# A minibinder against a Chlorobium/Pelodictyon acyloxyacyl hydrolase

The starting design was a helical minibinder of 94 residues that lay across strands and loops of its target, an acyloxyacyl hydrolase from the Chlorobium/Pelodictyon group. All structures and binding outcomes described here were computed predictions, and none was measured experimentally.

Target sequence: MKTTHTPFKAGILALITALCMLPLQAEAATSDWLHEARVGILAHDTDINLWGAVPSEQGVDFNAELIFTPEWEFWGGSARPNVGLSLNSSGDTSHIYGGGLWEYQWKNGVFFDAGVGLSANNESGKDLGSAVLLRLALEVGYNLSECNRMSLMMDHISNANTADPNPGIDNIGIRFGHLF

Starting binder sequence: GPLSPRERERERAENRTPEEELAGLLPALIIILAFKLFVRIVDDIKDDEEFEEISEITLDLIKKLAKLNPKAGASALAILIALKAKQAARKARR

The two are predicted to dock like this:
Amino acid sequence: MKTTHTPFKAGILALITALCMLPLQAEAATSDWLHEARVGILAHDTDINLWGAVPSEQGVDFNAELIFTPEWEFWGGSARPNVGLSLNSSGDTSHIYGGGLWEYQWKNGVFFDAGVGLSANNESGKDLGSAVLLRLALEVGYNLSECNRMSLMMDHISNANTADPNPGIDNIGIRFGHLF
Amino acid sequence: GPLSPRERERERAENRTPEEELAGLLPALIIILAFKLFVRIVDDIKDDEEFEEISEITLDLIKKLAKLNPKAGASALAILIALKAKQAARKARR
């Protein structure tokens, strides 16, 4: 099986570069462009009955995501663009992704997110049918302070039945976020 | 200066009535159910009875949302109609 590829490696480098720039942006204390950064650890390729994937890959994923300031308000919440990555600890499927993230926030400090986007994976695990996949995410969390939050996130990646096979991957884990 | 995105979101939440605050569950539930319907279609999960049951619950929630926010209700209904059309097309191919 071929691994790799230039788009995946270039995407990882770009995301790592953006994350390394966070200390420089922190001195400016502002976020004309960055709304939030999240990091997390996900159980990889789990049997989450909501999505229906059948697990065959191992390990945990280290996840990082940036959420940018452009905002579209609808249904009482806000959608913003996002990019992220998940790196698998066992050498199985890793991916980068981008799309939109919609968030609704309650007075009690609970928030709910829903994400839709595309993923590019490294093709290092089971045959997902395509290097480019649909990503869906659901997340619920709590604001610990004015700028720090914790959440439980689950996501699903699949080729949306545009190719065979389409086993999909479901991940679930915890994330910590910082609002700028 | 203008409010940051975080400040605007906080103000939106603080300005809601108790009824609006409780009704915030409607968009969240609708999205969860729509994602479930969508995944069943795109990953070809063949339980048509479950799909119809979830569709009916989703429609009931959309009707409630439409009473509070007609524009949101209309867009949610359009999404549900599109999902049901995709399901019907998938069933015809089987």
């Amino acid at each position: 099986m071929k691994t790799t590829h230039t788009p995946f490696k270039a995407g990882i480098l770009a995301l790592i570069t953006a994350l390394c720039m966070l200390p420089l942006q922190a001195e400016a204390a502002t976020s004309d462009w960055l709304h939030e950064a999240r990091v997390g650890i996900l159980a990889h390729d789990t049997d989450i009955n909501l999505w229906g994937a059948v697990p065959s890959e191992q390990g945990v994923d280290f996840n990082a995501e940036l959420i940018f300031t452009p905002e579209w308000e609808f249904w009482g919440g806000s959608a913003r663009p996002n990019v992220g990555l998940s790196l698998n600890s066992s050498g199985d499927t890793s991916h980068i992704y981008g799309g939109g993230l919609w968030e609704y926030q309650w007075k009690n400090g609970v928030f709910f997110d829903a994400g839709v986007g595309l993923s590019a994976n490294n093709e290092s695990g089971k045959d997902l049918g395509s290097a480019v996949l649909l990503r869906l995410a659901l997340e619920v969390g709590y604001n610990l302070s004015e700028c720090n939050r914790m959440s439980l996130m689950m996501d699903h990646i699949s080729n949306a039945n545009t190719a065979d096979p389409n086993p999909g991957i479901d991940n679930i884990g915890i994330r910590f976020g910082h609002l700028f | 200066g203008p409010l940051s995105p975080r400040e605007r979101e906080r103000e939106r939440a603080e300005n809601r009535t108790p009824e609006e605050e409780l009704a915030g569950l409607l968009p969240a539930l609708i999205i969860i159910l729509a994602f479930k319907l969508f995944v069943r279609i795109v990953d070809d999960i063949k339980d048509d009875e479950e799909f119809e049951e979830i569709s009916e619950i989703t429609l009931d929630l959309i009707k409630k949302l439409a009473k509070l926010n007609p524009k949101a209700g209309a867009s949610a209904l359009a999404i549900l109609i599109a999902l049901k059309a995709k399901q019907a097309a998938r069933k015809a191919r089987r």

The binder's helix 2 made most of the contacts, laying Ile31, Ile32, Phe35, Phe38 and Val39 along a largely hydrophobic surface. Helix 1 formed salt bridges with the target's Glu71 and Glu73, and helix 4 rested against the target's Trp75. Each variant was made from the current lead, the best design up to that point, and compared with it.

Variant 1. Val39→Arg in helix 2 was paired with Ala72→Tyr in helix 4. The valine had packed against target Trp51 and His156, and the alanine against target Trp75. The result is expected to be a much weaker binder, and it was dropped. It could not be placed reliably on the target. A long charged side chain and a large ring may have fitted poorly where small nonpolar groups had sat, though either mutation could have been responsible.

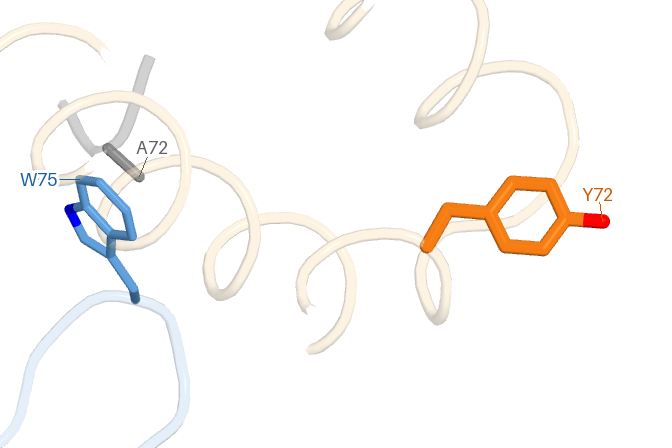
Ala72→Tyr beside target Trp75, overlaid on the earlier design's pose, with the old side chain in gray, the new one in orange and the target in blue. In every panel, a dashed line is a polar contact in that particular model; the text follows the consensus of the predictions, so the two can differ.

Variant 2. Ile31→Leu and Ile32→Met changed neighbors in helix 2. Ile31 had touched the target's Trp75 and Trp102, and Ile32 its Phe112 and Leu138. Together the mutations are expected to hurt badly, so the starting design remained the lead. No dependable binding position emerged. Since both replacements were hydrophobic, side-chain shape probably mattered at one or both sites.

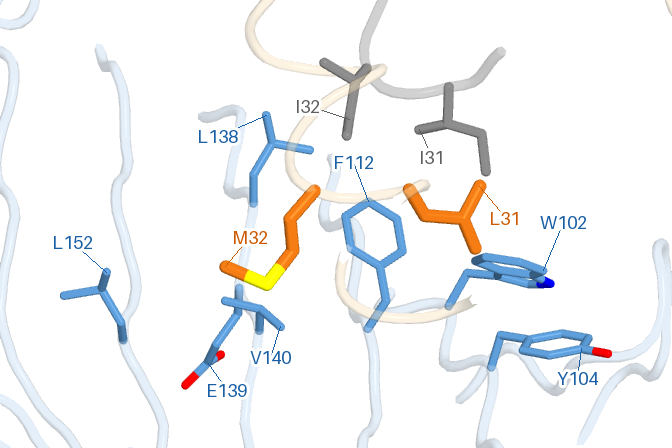
Ile31→Leu and Ile32→Met on the earlier design's pose, near target Trp102, Tyr104, Phe112 and Leu138.

Variant 3. Gly24→Ala added a methyl group where helix 2 had only grazed target Tyr104 and Trp106. This variant is expected to be a far weaker binder and was set aside. Its placement on the target was uncertain. Alanine usually favors a helix more than glycine does, so the likelier problem was space: glycine may have let the helix approach the aromatic rings closely.

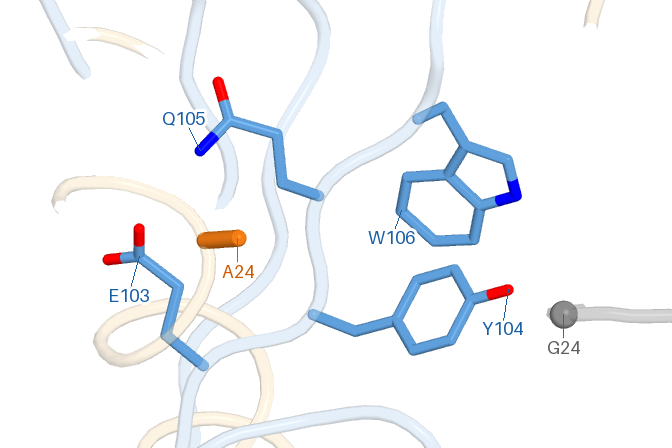
Gly24→Ala superimposed on the earlier pose, with target Glu103, Tyr104, Gln105 and Trp106.

Variant 4. Arg8→Asn replaced a helix 1 residue that had formed a salt bridge with target Glu71, while Ala28→Trp enlarged a helix 2 residue that had sat against target Phe112. The pair is expected to hurt severely, and neither mutation was kept. There was no trustworthy complex to inspect. Loss of the charge pair, crowding by the indole ring, or both could account for the result.

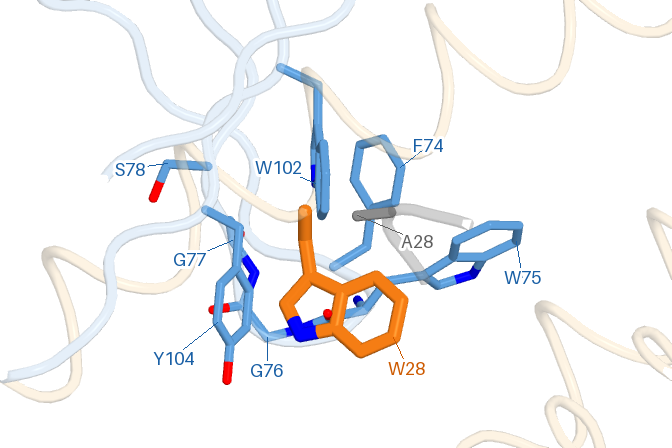
Ala28→Trp laid onto the earlier pose, among target residues including Trp75, Trp102 and Tyr104.

Variant 5. Ile31→Met was the only mutation, at the helix 2 position that had contacted target Trp75 and Trp102. A much weaker binder is expected, and the lead again stayed unchanged. The variant had no well-defined position on the target. Here the loss could be assigned to position 31, where flexible methionine may have filled the space by the tryptophans less well than branched isoleucine.

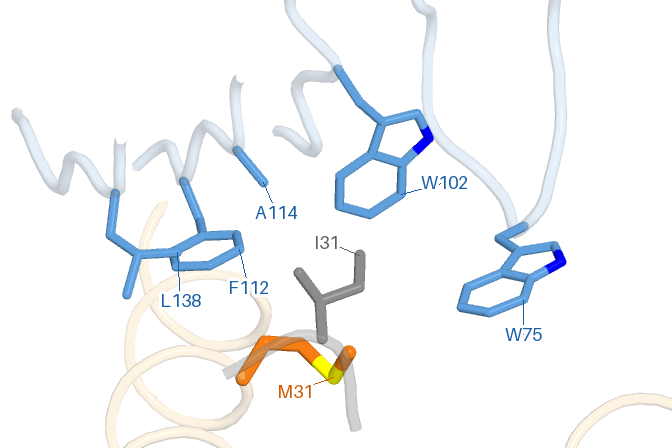
Ile31→Met on the earlier pose, with target Trp75, Trp102, Phe112, Ala114 and Leu138.

Variant 6. Glu9→Tyr in helix 1 came with Ser75→Glu in helix 4. Glu9 had lain near the like-charged target Glu71, and the serine had hydrogen-bonded to target Trp75. This combination is expected to help, and it became the current lead. Tyr9 packed against the target's His35 and Gln105 and hydrogen-bonded to its Glu103, while binder Glu75 both bonded to and leaned on target Trp75. Elsewhere, binder Ala13 met target Gln105 and the backbone of binder Glu20 bonded to target Tyr104, although binder Ile30 and Ile79 lost their packing with target Trp75. Trading a repulsion for favorable contacts was a plausible cause, but the two mutations were not tested separately.

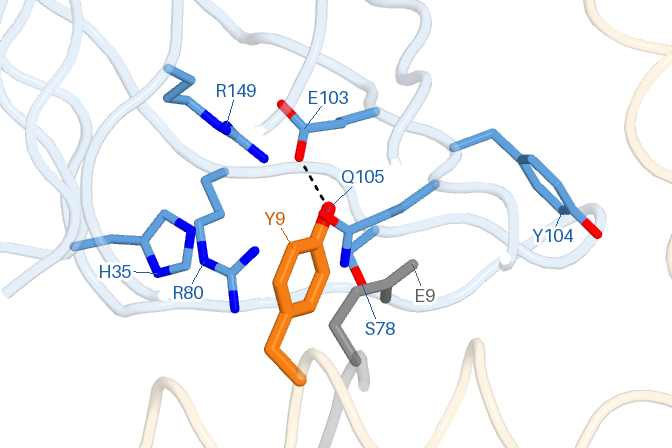
Glu9→Tyr with surrounding target residues, including His35, Glu103 and Gln105.

Variant 7. Tyr9→Leu was combined with Ala28→Phe. The tyrosine had engaged target His35, Glu103 and Gln105, and the alanine had touched target Phe112. Against the current lead, this is expected to be a far weaker binder, and it was discarded. No reliable binding geometry was found. Leucine's side chain could not supply a hydrogen bond, and a ring at position 28 may again have been too large, but their shares of the loss remained unknown.

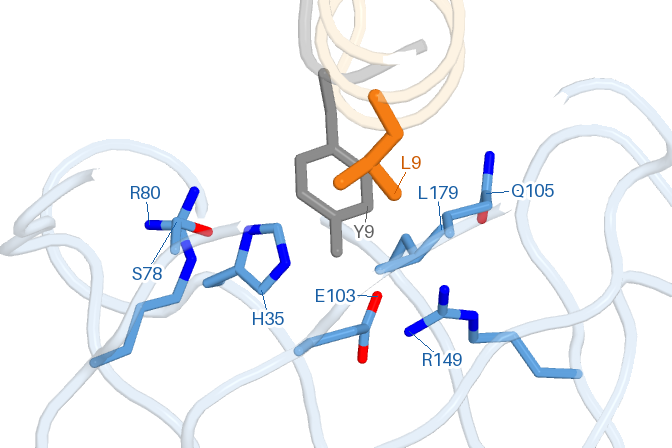
Tyr9→Leu near target His35, Arg80, Glu103 and Gln105.

Variant 8. Tyr9→Gln replaced the same tyrosine beside target His35, Glu103 and Gln105, and Arg40→Met changed a helix 2 residue that had made no consistent target contact. The variant is expected to be a stronger binder, and both mutations were carried forward. Gln9 retained the hydrogen bond to target Glu103 and the packing with target Gln105, suggesting that this polar patch did not need a ring. Met40 likewise found no lasting partner, while binder Lys36 gained a hydrogen bond to the backbone of target Leu50. These contacts did not reveal which mutation produced the gain.

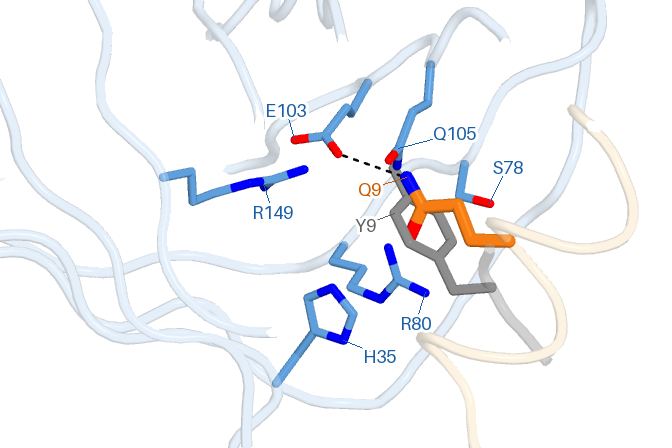
Tyr9→Gln alongside target His35, Ser78, Glu103 and Gln105.

Variant 9. Ala13→Arg in helix 1 accompanied Gly24→Ala in helix 2. Both old residues had made only glancing contacts, Ala13 with target Gln105 and Lys107, and Gly24 with target Tyr104 and Trp106. These mutations are expected to hurt greatly and were not retained. The complex was too uncertain to interpret. Gly24→Ala had caused a large predicted loss alone and may have sufficed here, so little could be learned about the arginine.

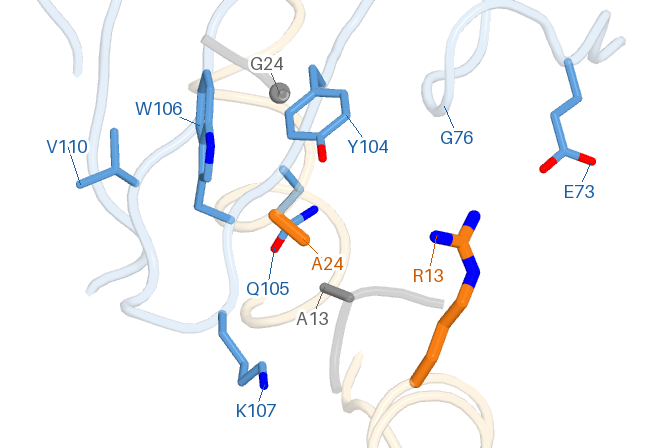
Ala13→Arg and Gly24→Ala overlaid on the earlier pose, near target Tyr104, Gln105, Trp106 and Lys107.

Variant 10. Pro27→Ile altered a helix 2 residue that, in the current lead, had rested on target Trp75. This single mutation is expected to give a much stronger binder, and the variant took over as lead. Ile27 reached both Trp75 and Trp102 of the target. Binder Ala28 gained packing with target Trp106, as did binder Ile31 with target Phe112. Meanwhile, binder Leu25 drew away from target Trp106, and binder Ala72 and Ala76 from target Trp75. Isoleucine probably filled the aromatic patch better, and it may also have steadied the helix by supplying the backbone NH that proline lacks.

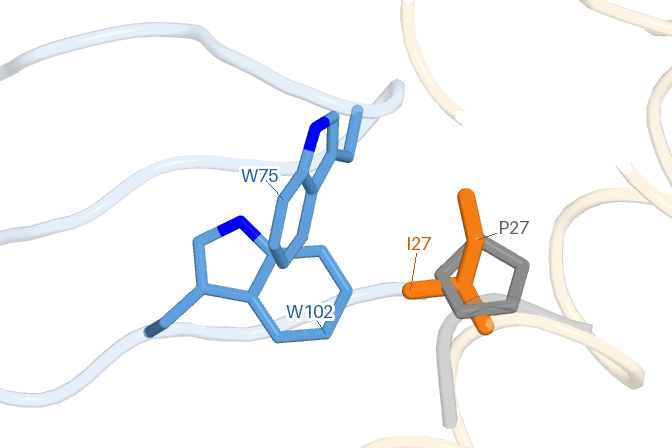
Pro27→Ile with target Trp75 and Trp102.

Variant 11. Arg8→Lys and Ala72→Val were made together. Arg8 had formed a salt bridge with target Glu71, while Ala72 by now only brushed target Trp75. Binding is expected to stay about the same, so the current lead was kept. Lys8 scarcely reached target Glu71, whereas Val72 packed against the tryptophan. A loss and a gain may have cancelled, or neither contact mattered much.

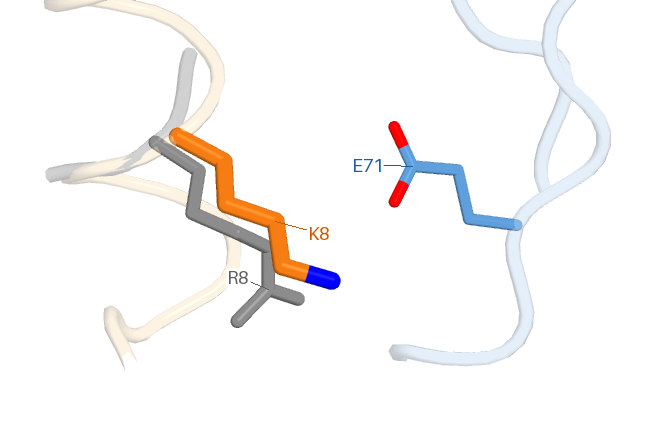
Arg8→Lys next to target Glu71.

Variant 12. Arg12→Glu reversed a charge in helix 1, and Phe35→Tyr added a hydroxyl in helix 2. Arg12 had paired with target Glu71 and Glu73 and hydrogen-bonded to target Ser78, while Phe35 had covered target Ala114, Val116, Leu136 and Leu138. The combination is expected neither to help nor to hurt appreciably, and it was not adopted. Glu12 lay near the like charge of target Glu73, binder Arg8 lay near target Arg80, and binder Gln9 lost its bond to target Glu103. Tyr35 kept most of the old packing, reached target Trp51 and hydrogen-bonded to the backbone of target Gly115. Its gains may have offset the poorer electrostatics, although neither mutation was tried alone.

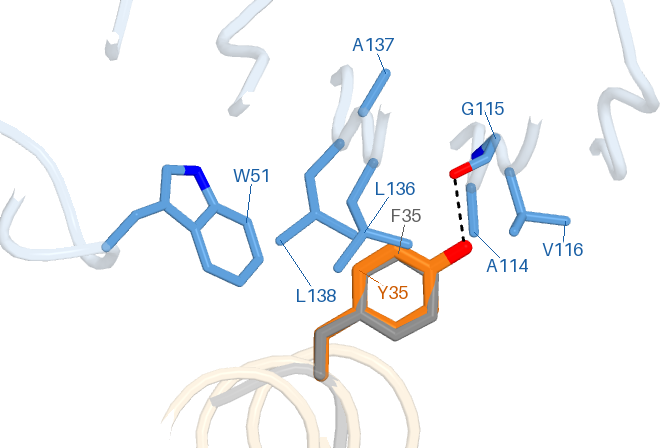
Phe35→Tyr among target residues including Trp51, Ala114, Gly115, Leu136 and Leu138.

Variant 13. Ile79→Phe changed a helix 4 residue that was again touching target Trp75 in the current lead. An about equally strong binder is expected, and isoleucine was retained. Phe79 made no persistent contact with the target, which suggested that the old contact had contributed little.

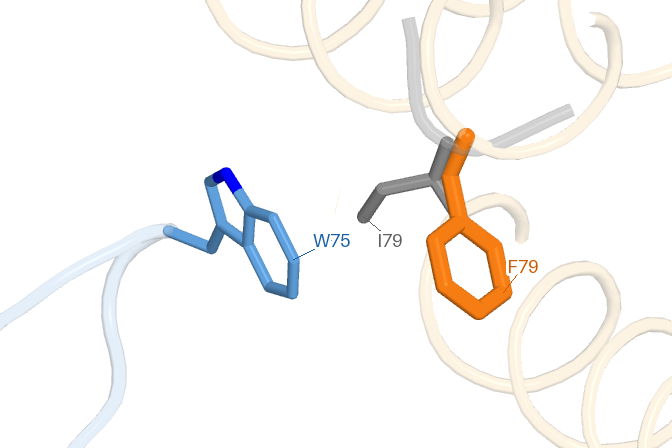
Ile79→Phe shown with target Trp75.

Variant 14. Glu20→Arg in helix 2 was joined by Glu75→His in helix 4. Binder Glu20 had hydrogen-bonded through its backbone to target Tyr104, and binder Glu75 had bonded to target Trp75. This is expected to be a much weaker binder, and the lead stood. The binder shifted, leaving Arg20 grazing target Glu27 and His75 without a stable partner. Binder Ala28, Val39 and Ile79 lost their packing with target Trp106, His156 and Trp75, respectively. Replacing two acidic side chains may have favored a poorer placement, but neither mutation could be singled out.

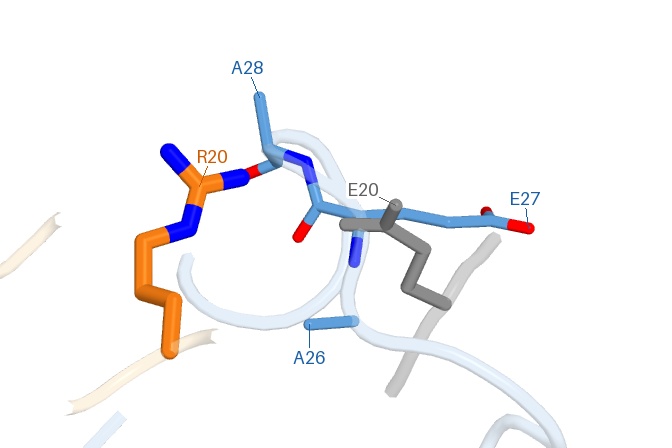
Glu20→Arg with the old binder laid onto the new pose, near target Ala26, Glu27 and Ala28.

Variant 15. Ala13→Ser was paired with Ala28→Tyr. In the binder, Ala13 had packed against target Gln105, and Ala28 against target Trp106 and Phe112. The changes are expected to hurt heavily, and both were dropped. No credible placement on the target emerged. Every aromatic residue tried at position 28 had accompanied a large predicted loss, pointing to crowding, though each came with a second mutation.

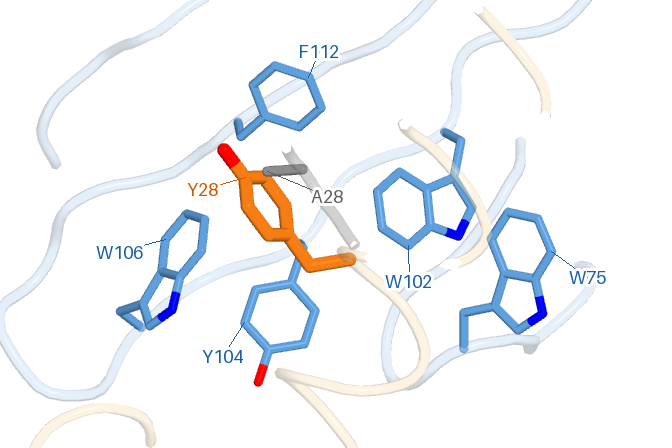
Ala28→Tyr on the earlier pose, with target Trp75, Trp102, Tyr104, Trp106 and Phe112.

The best design overall was variant 10, which differed from the start by Glu9→Gln, Pro27→Ile, Arg40→Met and Ser75→Glu. Its interface was predicted with confidence, and it is expected to be a far stronger binder than the starting design.

Final binder sequence: GPLSPRERQRERAENRTPEEELAGLLIALIIILAFKLFVMIVDDIKDDEEFEEISEITLDLIKKLAKLNPKAGAEALAILIALKAKQAARKARR

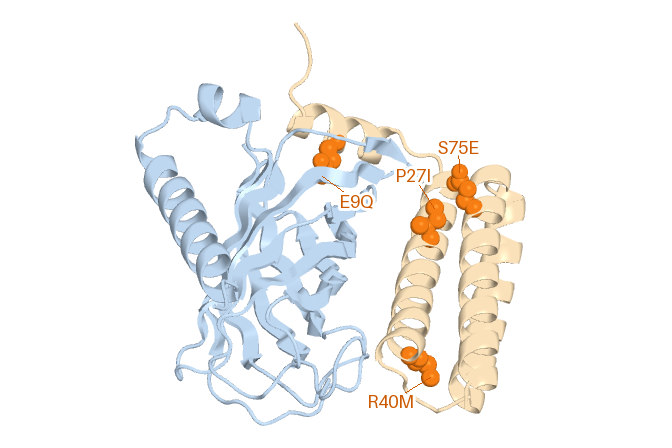
The whole final complex, with the target in pale blue, the binder in pale orange and the side chains that differ from the start as orange spheres.

Above all, the predictions favored a closely fitted hydrophobic face on the binder's helix 2. Isoleucines at 27 and 31 met the target's Trp75 and Trp102, with small Gly24 and Ala28 alongside. Binder Ile32, Phe35, Phe38 and Val39 continued that face, and tyrosine appeared tolerable at 35. Binder Arg16, Glu21 and Asp43 supplied hydrogen bonds but were never varied.

Outside helix 2, the favored designs had a neutral hydrogen-bonding residue at binder position 9, facing target Glu103, and glutamate at binder position 75, though both arrived in paired mutations. Binder position 79 looked more forgiving. The predictions argued most directly against alanine at 24 and methionine at 31 and, with less certainty, against aromatic rings at 28 and arginine at 20 or 39.